# A minibinder interface on a Kribbella DUF305 protein

Target, a DUF305 domain-containing protein from Kribbella: MAVGVLAAVLLAGCGDPDQKLRDNAAQTARTAASDVNTTRLVVEQLQAHRLWIQPARRMVDDAEKSLGTTADSFSTQQPSTEQSARLYEQVNSTLDDAVAAVTAVRIALGNSDLAAAERQLAALQLSGEDLDQVGELAK

Starting binder, 81 residues: EEEIEVEVNGNKVKFYIFKEDEDTYIVAGLGKDLPPEKYEELREKAIEAVKKYFKEKEKTDVDLEVYMAEEGIVQIIVRLL

Structure prediction before any mutation:
Amino acid sequence: MAVGVLAAVLLAGCGDPDQKLRDNAAQTARTAASDVNTTRLVVEQLQAHRLWIQPARRMVDDAEKSLGTTADSFSTQQPSTEQSARLYEQVNSTLDDAVAAVTAVRIALGNSDLAAAERQLAALQLSGEDLDQVGELAK
Amino acid sequence: EEEIEVEVNGNKVKFYIFKEDEDTYIVAGLGKDLPPEKYEELREKAIEAVKKYFKEKEKTDVDLEVYMAEEGIVQIIVRLL
């Protein structure tokens, strides 16, 4: 009677294991998108001569470190269904592309090579859009 | 590697400090998660934090030139008095 109702309430509190993966994916996408967008902003402000290169290097270095930490943390998730496995793979693939673009910018700025950094603007824009899309899919 | 932080609207904003000359520094930060209406507060708190930092570290007052770029970028030239 009352015991059966109490047990059902307690089990409902355990939640859906795929919901944890989805919540983590959405948060990962938001954090990664912020790091990608920071990198794009830095390159754009360098192009406009509104940002000095010393601060720019530090801003991108920090964005790369944040993005790497975010990607490493998400990689530890363990999807339990085919649907969540597809989301997991999509998030990791999108993060790999984002990391590659941000790292390329860090390297370019370390070499004082603004043209190389500028060549990453399209990849940064695409990665930011893909992270936004993945974040919506994780909802 | 010298850094200071300010807090605006619950967001921590990091500022990086670079020595350019004997008496000249550059300080810069990005309020990436701040809404535009908070940029003036960021500017004022950055000025306060920079003055405090150099008063404590260099035991001197400073002259500041503040440059605001788009999207919450704040760059400051600091001259020791």
């Amino acid at each position: 009677m009352a015991v059966g109702v109490l047990a059902a309430v307690l089990l409902a509190g355990c939640g859906d294991p795929d919901q944890k993966l989805r919540d983590n994916a959405a948060q990962t996408a938001r954090t990664a998108a912020s790091d990608v967008n920071t990198t794009r902003l830095v390159v754009e402000q360098l192009q406009a001569h509104r940002l000095w290169i010393q601060p720019a290097r530090r801003m991108v270095d920090d964005a790369e470190k944040s993005l790497g930490t975010t990607a490493d943390s998400f990689s530890t998730q363990q999807p339990s269904t085919e649907q969540s496995a597809r989301l997991y793979e999509q998030v990791n693939s999108t993060l790999d592309d984002a990391v590659a673009a941000v790292t390329a910018v860090r390297i370019a700025l370390g070499n004082s090579d603004l043209a190389a950094a500028e060549r990453q603007l399209a990849a940064l824009q695409l990665s930011g859009e893909d992270l936004d899309q993945v974040g919506e899919l994780a909802k | 590697e010298e850094e200071i932080e300010v807090e605006v609207n619950g967001n921590k904003v990091k500022f990086y400090i670079f020595k350019e000359d004997e008496d000249t520094y550059i300080v810069a930060g990005l309020g990436k998660d701040l809404p535009p209406e908070k940029y003036e507060e960021l500017r004022e708190k950055a000025i306060e934090a920079v003055k405090k930092y150099f008063k404590e570290k260099e035991k001197t007052d400073v002259d500041l030139e503040v440059y605001m770029a788009e999207e919450g970028i704040v760059q400051i030239i600091v001259r020791l008095l």

The target site spans helical residues from S34 to D62 and a loop containing R50, L51 and W52. The binder meets it with five strands and adjoining loops. All structures and binding effects here are computed, and none is measured. Each variant is built on and compared with the template, the best design up to that point.

## The sheet and the target's R50–W52 loop

The first variant combines L30Q and A69G. Binder L30, on strand 3, rests against target T38 and M59, and A69, on strand 4, against target R50. The pair is predicted to weaken binding greatly. Q30 hydrogen-bonds to T38 but leaves M59, while G69 makes no stable contact. Lost nonpolar contact and a more flexible strand may both contribute.

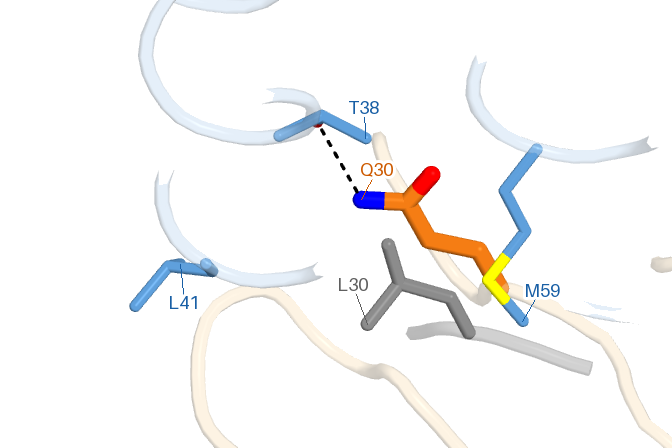
L30Q near target T38, L41 and M59, with the old side chain gray, the new one orange and target residues blue. In every panel, a dashed line is a polar contact in that particular model; the text follows the consensus of the predictions, so the two can differ.

E70Y and Q75F alter a loop residue that grazes target Q45 and R50, and a strand 5 glutamine that hydrogen-bonds to the backbone of target R50 and W52 while packing against L51 and W52. Relative to the template, this variant is expected to bind far worse. No reliable binding pose emerges. Phenylalanine cannot make those hydrogen bonds, although E70Y may share the blame.

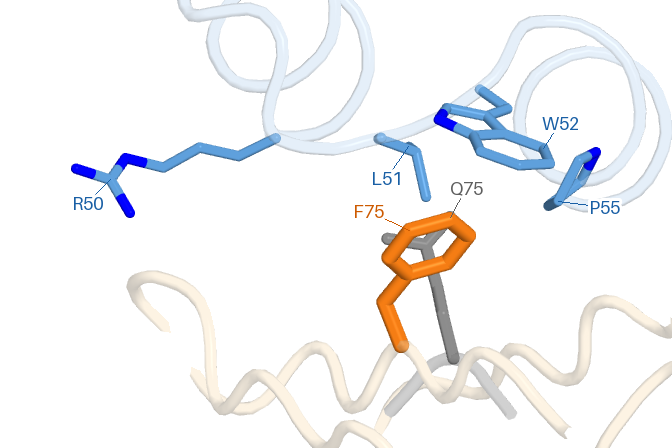
Q75F beside target R50, L51, W52 and P55.

Q75A alone removes the same amide and most of the side chain. The predicted effect is a large drop in affinity, again without a credible pose. Since neither a large nor a small nonpolar residue substitutes, the glutamine's backbone hydrogen bonds probably anchor the binder.

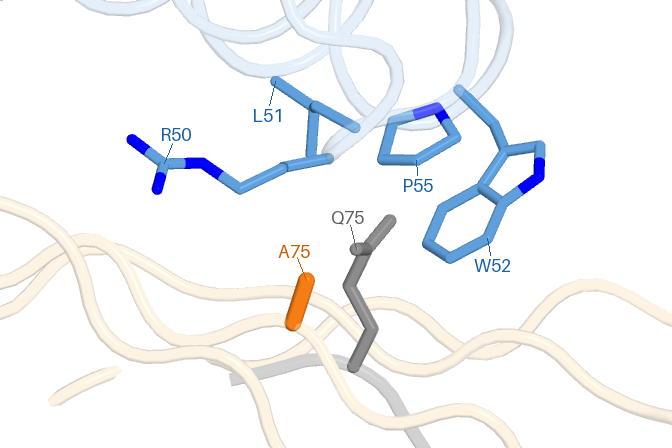
Q75A beside target R50, L51, W52 and P55.

E20D shortens a strand 2 residue that hydrogen-bonds to target Q54, and I76V trims a strand 5 residue that skims target W52. Together they weaken modelled binding. D20 only brushes Q54, and V76 has no persistent contact. Aspartate may be too short for the hydrogen bond, but the replacements are not tested separately.

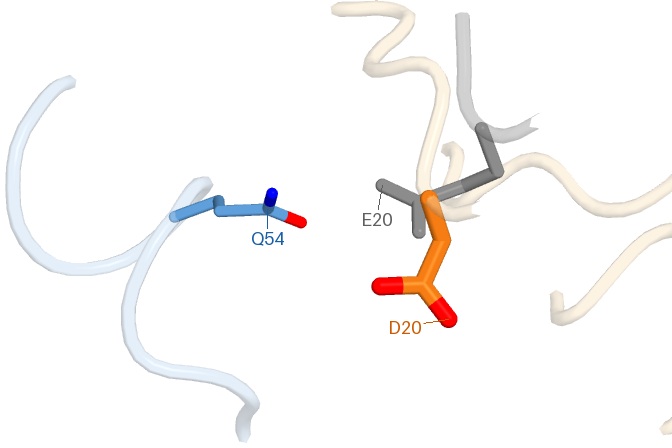
E20D next to target Q54.

## The face opposite target T38, L41, P55 and M59

G29E and E70D replace a strand 3 glycine just touching target M59 and the glutamate near target Q45 and R50. This variant is expected to bind far worse than the template. E29 hydrogen-bonds to T38 and D70 grazes Q45, but the pose shifts, costing binder I26 and A28 their contacts with target W52 and P55. Making room for glutamate may displace the sheet.

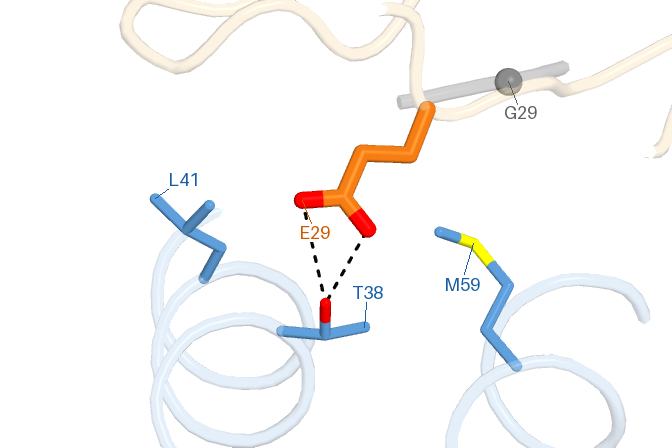
G29E near target T38, L41 and M59, with the old binder superimposed on the new pose.

Y16S removes a strand 2 ring that packs against target R58 and D62 and hydrogen-bonds to D62. It comes with I73K, on strand 5, where isoleucine contacts target L41, Q45 and L51. Computed affinity falls steeply, and no dependable pose is found. Burying a charge between leucines is a plausible cause, though this variant cannot separate that from losing the tyrosine.

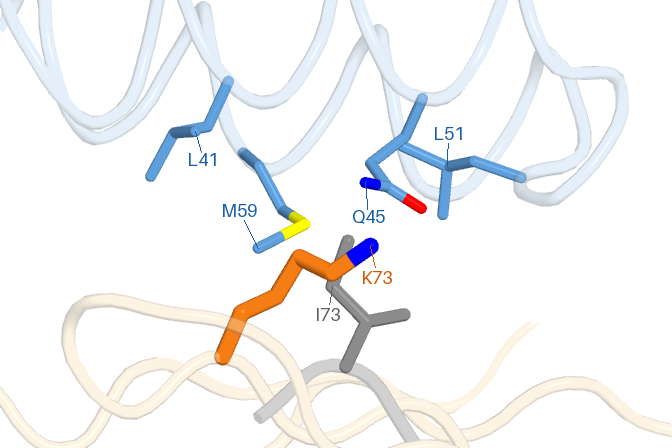
I73K among target L41, Q45, L51 and M59.

L30Y puts an aromatic ring where leucine contacts target T38 and M59. The replacement is predicted to strengthen binding. Y30 keeps both contacts and also reaches L41, so it probably covers this largely nonpolar patch more fully. This variant becomes the template.

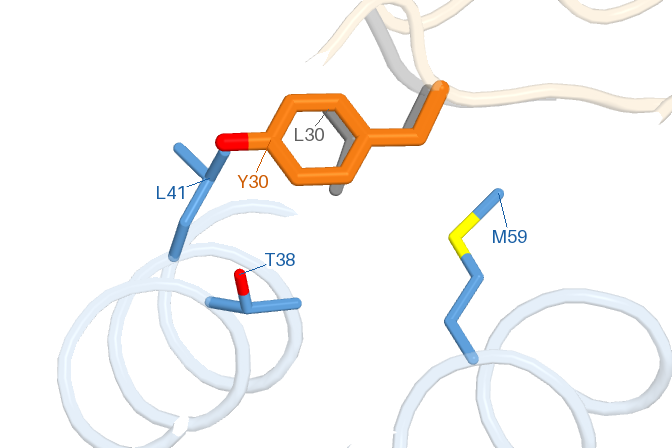
L30Y against target T38, L41 and M59.

F18Y adds a hydroxyl to the strand 2 ring lying on target Q54 and P55. Relative to the template, it is predicted to bind worse. Y18 retains Q54 but loses P55, and binder E20 loses its hydrogen bond to Q54. The extra atom may nudge the ring out of a close fit.

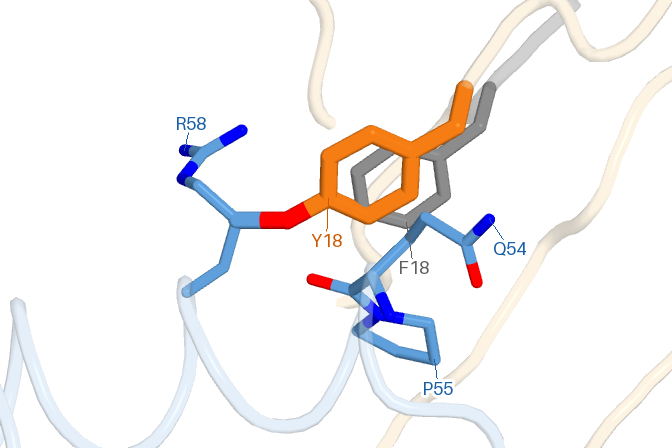
F18Y beside target Q54, P55 and R58.

Y30M exchanges the ring spanning target T38, L41 and M59 for a flexible chain. The result is lower predicted affinity. M30 holds only M59, suggesting that this position needs breadth as well as nonpolar character.

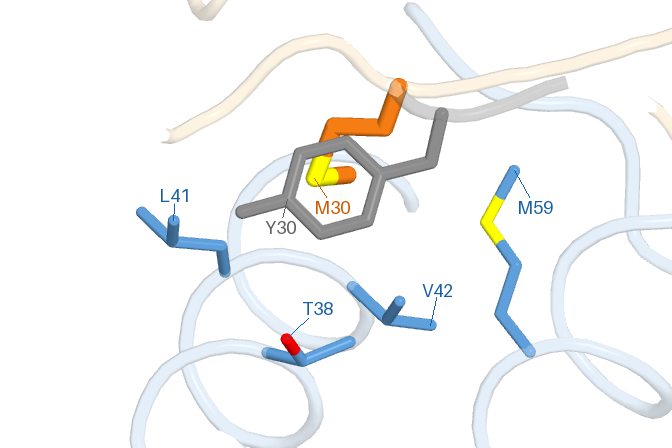
Y30M near target T38, L41, V42 and M59.

F18W enlarges the ring on target Q54 and P55, while A28E replaces a strand 3 alanine that also touches P55. The pair sharply weakens modelled binding. W18 keeps the ring's contacts, and E28 reaches target L51 and W52, hydrogen-bonding to the W52 backbone. However, binder Y30 loses M59 and E20 loses its bond to Q54. Crowding or a partly buried charge could outweigh the gains.

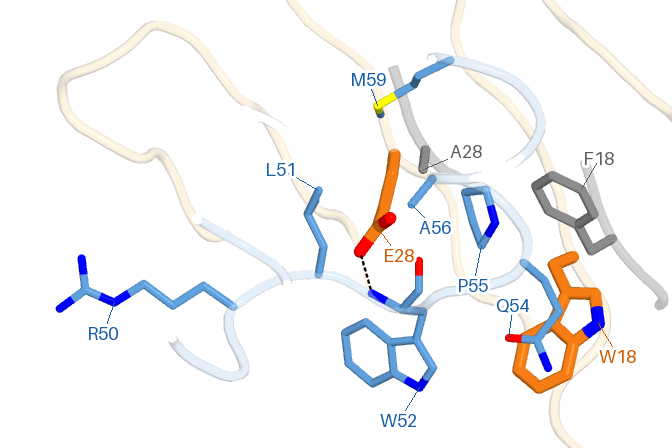
A28E and F18W around target L51, W52, Q54 and P55.

## The polar rim and neighboring strand positions

Y16S, which removes the ring contacting target R58 and D62, is now paired with K32R. Binder K32, in a loop, hydrogen-bonds to target S34 and forms a salt bridge with D35. This variant is expected to bind about as well as the template, which is retained. S16 hydrogen-bonds to R58, and R32 keeps the lysine's interactions while adding a hydrogen bond to T38. The effects may offset each other, but the tolerance of serine here points to I73K as the likelier cause of the earlier lost pose.

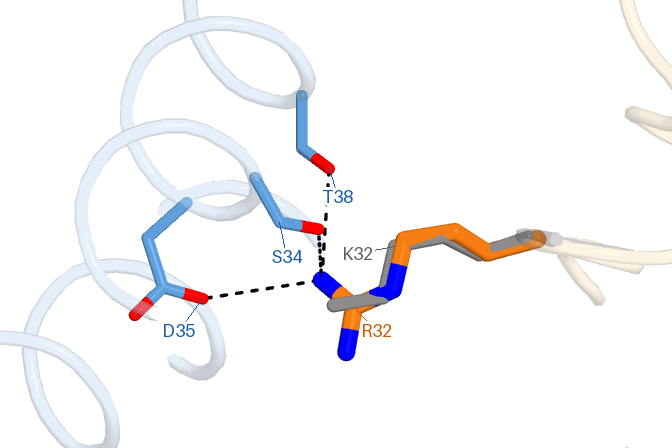
K32R beside target S34, D35 and T38.

Y30A removes the ring over target T38, L41 and M59, and M68I alters a strand 4 residue at the fringe of target R50. Predicted affinity drops heavily. A30 scarcely reaches T38 and M59, and I68 has no lasting contact. Uncovering the patch is the likely cause, consistent with Y30M, although M68I may contribute.

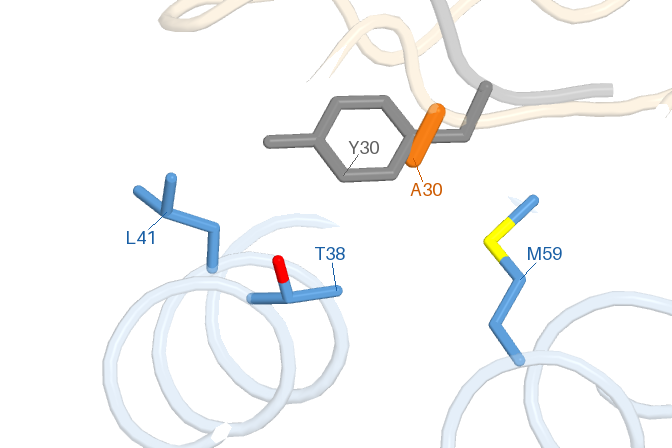
Y30A near target T38, L41 and M59.

E3N and E70Q neutralize two glutamates. E3, on strand 1, forms a salt bridge with target R58, and E70 now lies against target Q45 with a backbone hydrogen bond. The replacements are expected to weaken binding. N3 disengages, Q70 only grazes target L41, and the salt bridge from binder K14 to target D62 also disappears. Either replacement could be responsible.

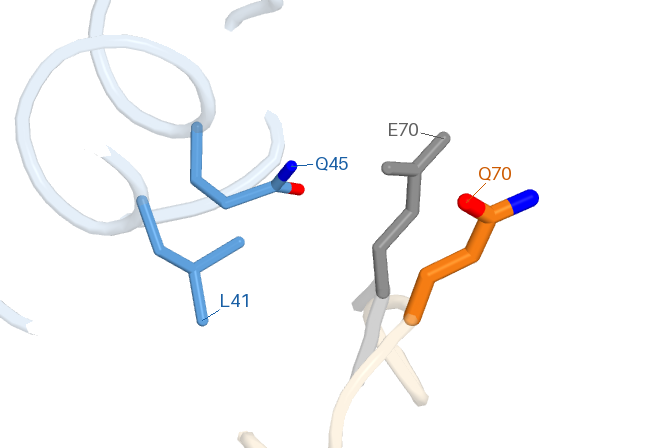
E70Q near target L41 and Q45.

K32Y replaces the lysine paired with target S34 and D35. Compared with the template, it is predicted to bind much worse. Y32 rests on S34 but forms neither the hydrogen bond nor the salt bridge, and binder Y30 loses target M59. Given the tolerated arginine, positive charge appears to matter here.

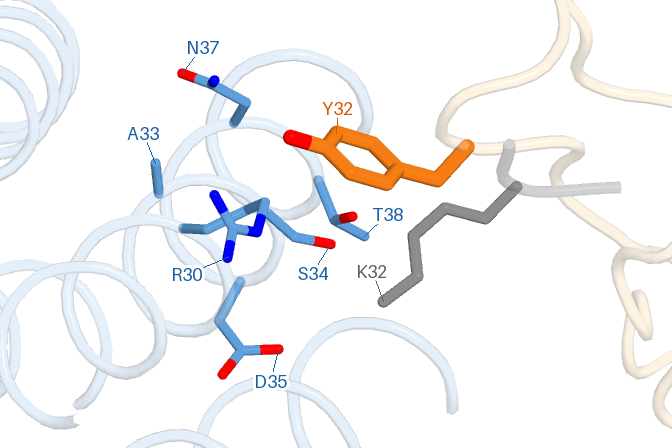
K32Y near target S34, D35 and T38.

A28L enlarges the alanine facing target P55. The outcome is a large fall in computed affinity. L28 touches both P55 and M59, yet binder K14, E20 and E70 lose interactions with target D62, Q54 and Q45, respectively. As with glutamate, a bigger side chain here may prop the surfaces apart.

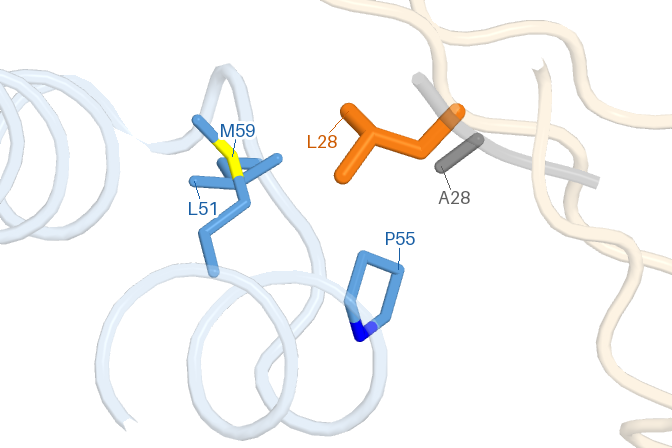
A28L among target L51, P55 and M59.

## The binder loops facing target Q45 and D35

A69K and E71N replace an alanine now barely reaching target Q45 and R50, and a loop glutamate lying against target L41. The pair is predicted to strengthen binding. N71 keeps L41 and adds a hydrogen bond to Q45, while K69 sits near the like-charged R50. A neutral amide may suit this surface better than glutamate, but neither replacement is isolated, and the contacts show no benefit from the lysine. Both enter the template.

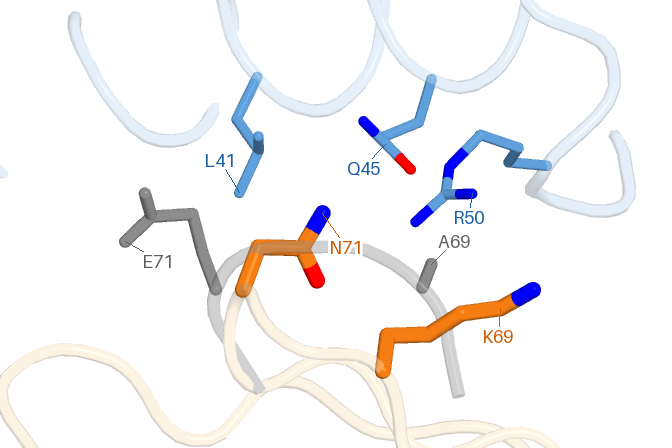
E71N and A69K near target L41, Q45 and R50.

K32Y is applied to this updated template, in which the lysine's contact is the salt bridge with target D35. The variant is expected to bind far worse. Y32 hydrogen-bonds to target S34 this time, but that apparently cannot make up for the lost charge pair.

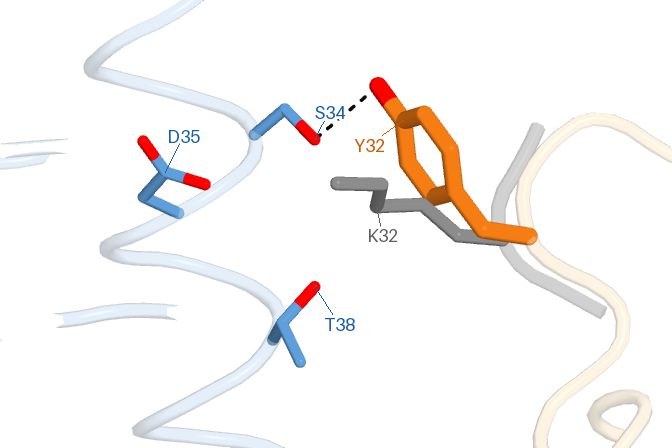
K32Y beside target S34, D35 and T38.

## The assembled interface

The best design overall carries L30Y, A69K and E71N: EEEIEVEVNGNKVKFYIFKEDEDTYIVAGYGKDLPPEKYEELREKAIEAVKKYFKEKEKTDVDLEVYMKENGIVQIIVRLL

It is predicted to bind better than the starting design, with a confidently modelled interface. In this model, binder E70 also forms a salt bridge with target R50, which may offset the repulsion from K69.

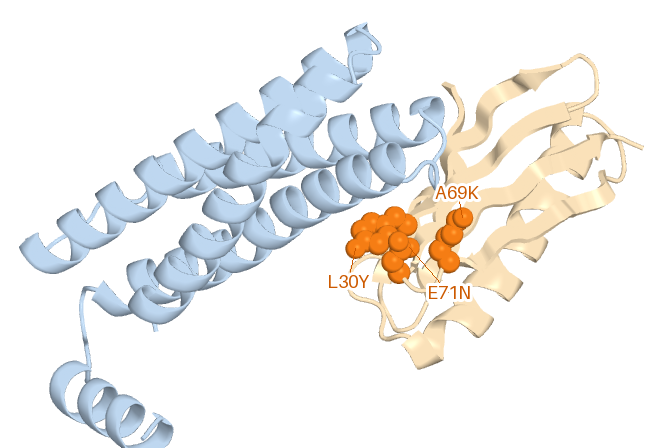
The final complex, with the target pale blue, the binder pale orange and side chains that differ from the start as orange spheres.

The predictions favor glutamine at binder position 75 to hydrogen-bond with the target's R50–W52 backbone, a broad aromatic ring at 30 over target T38, L41 and M59, and a positive charge at 32 opposite target D35. Near target P55, they favor phenylalanine at 18 and a small residue at 28. Binder I26 and I77 pack against target W52 but are never varied.

Evidence from paired replacements is less direct. It supports a nonpolar residue at binder position 73, glycine at 29, glutamates at 3 and 20 to reach target R58 and Q54, and asparagine at 71 together with lysine at 69. Position 16 accepts serine, at least alongside R32.

The predictions argue against removing the amide at 75 or the charge at 32, shrinking residue 30, and adding bulk at 18 or 28. Charges next to the target's nonpolar patches also appear unfavorable. A new contact offers little when established ones are lost around it.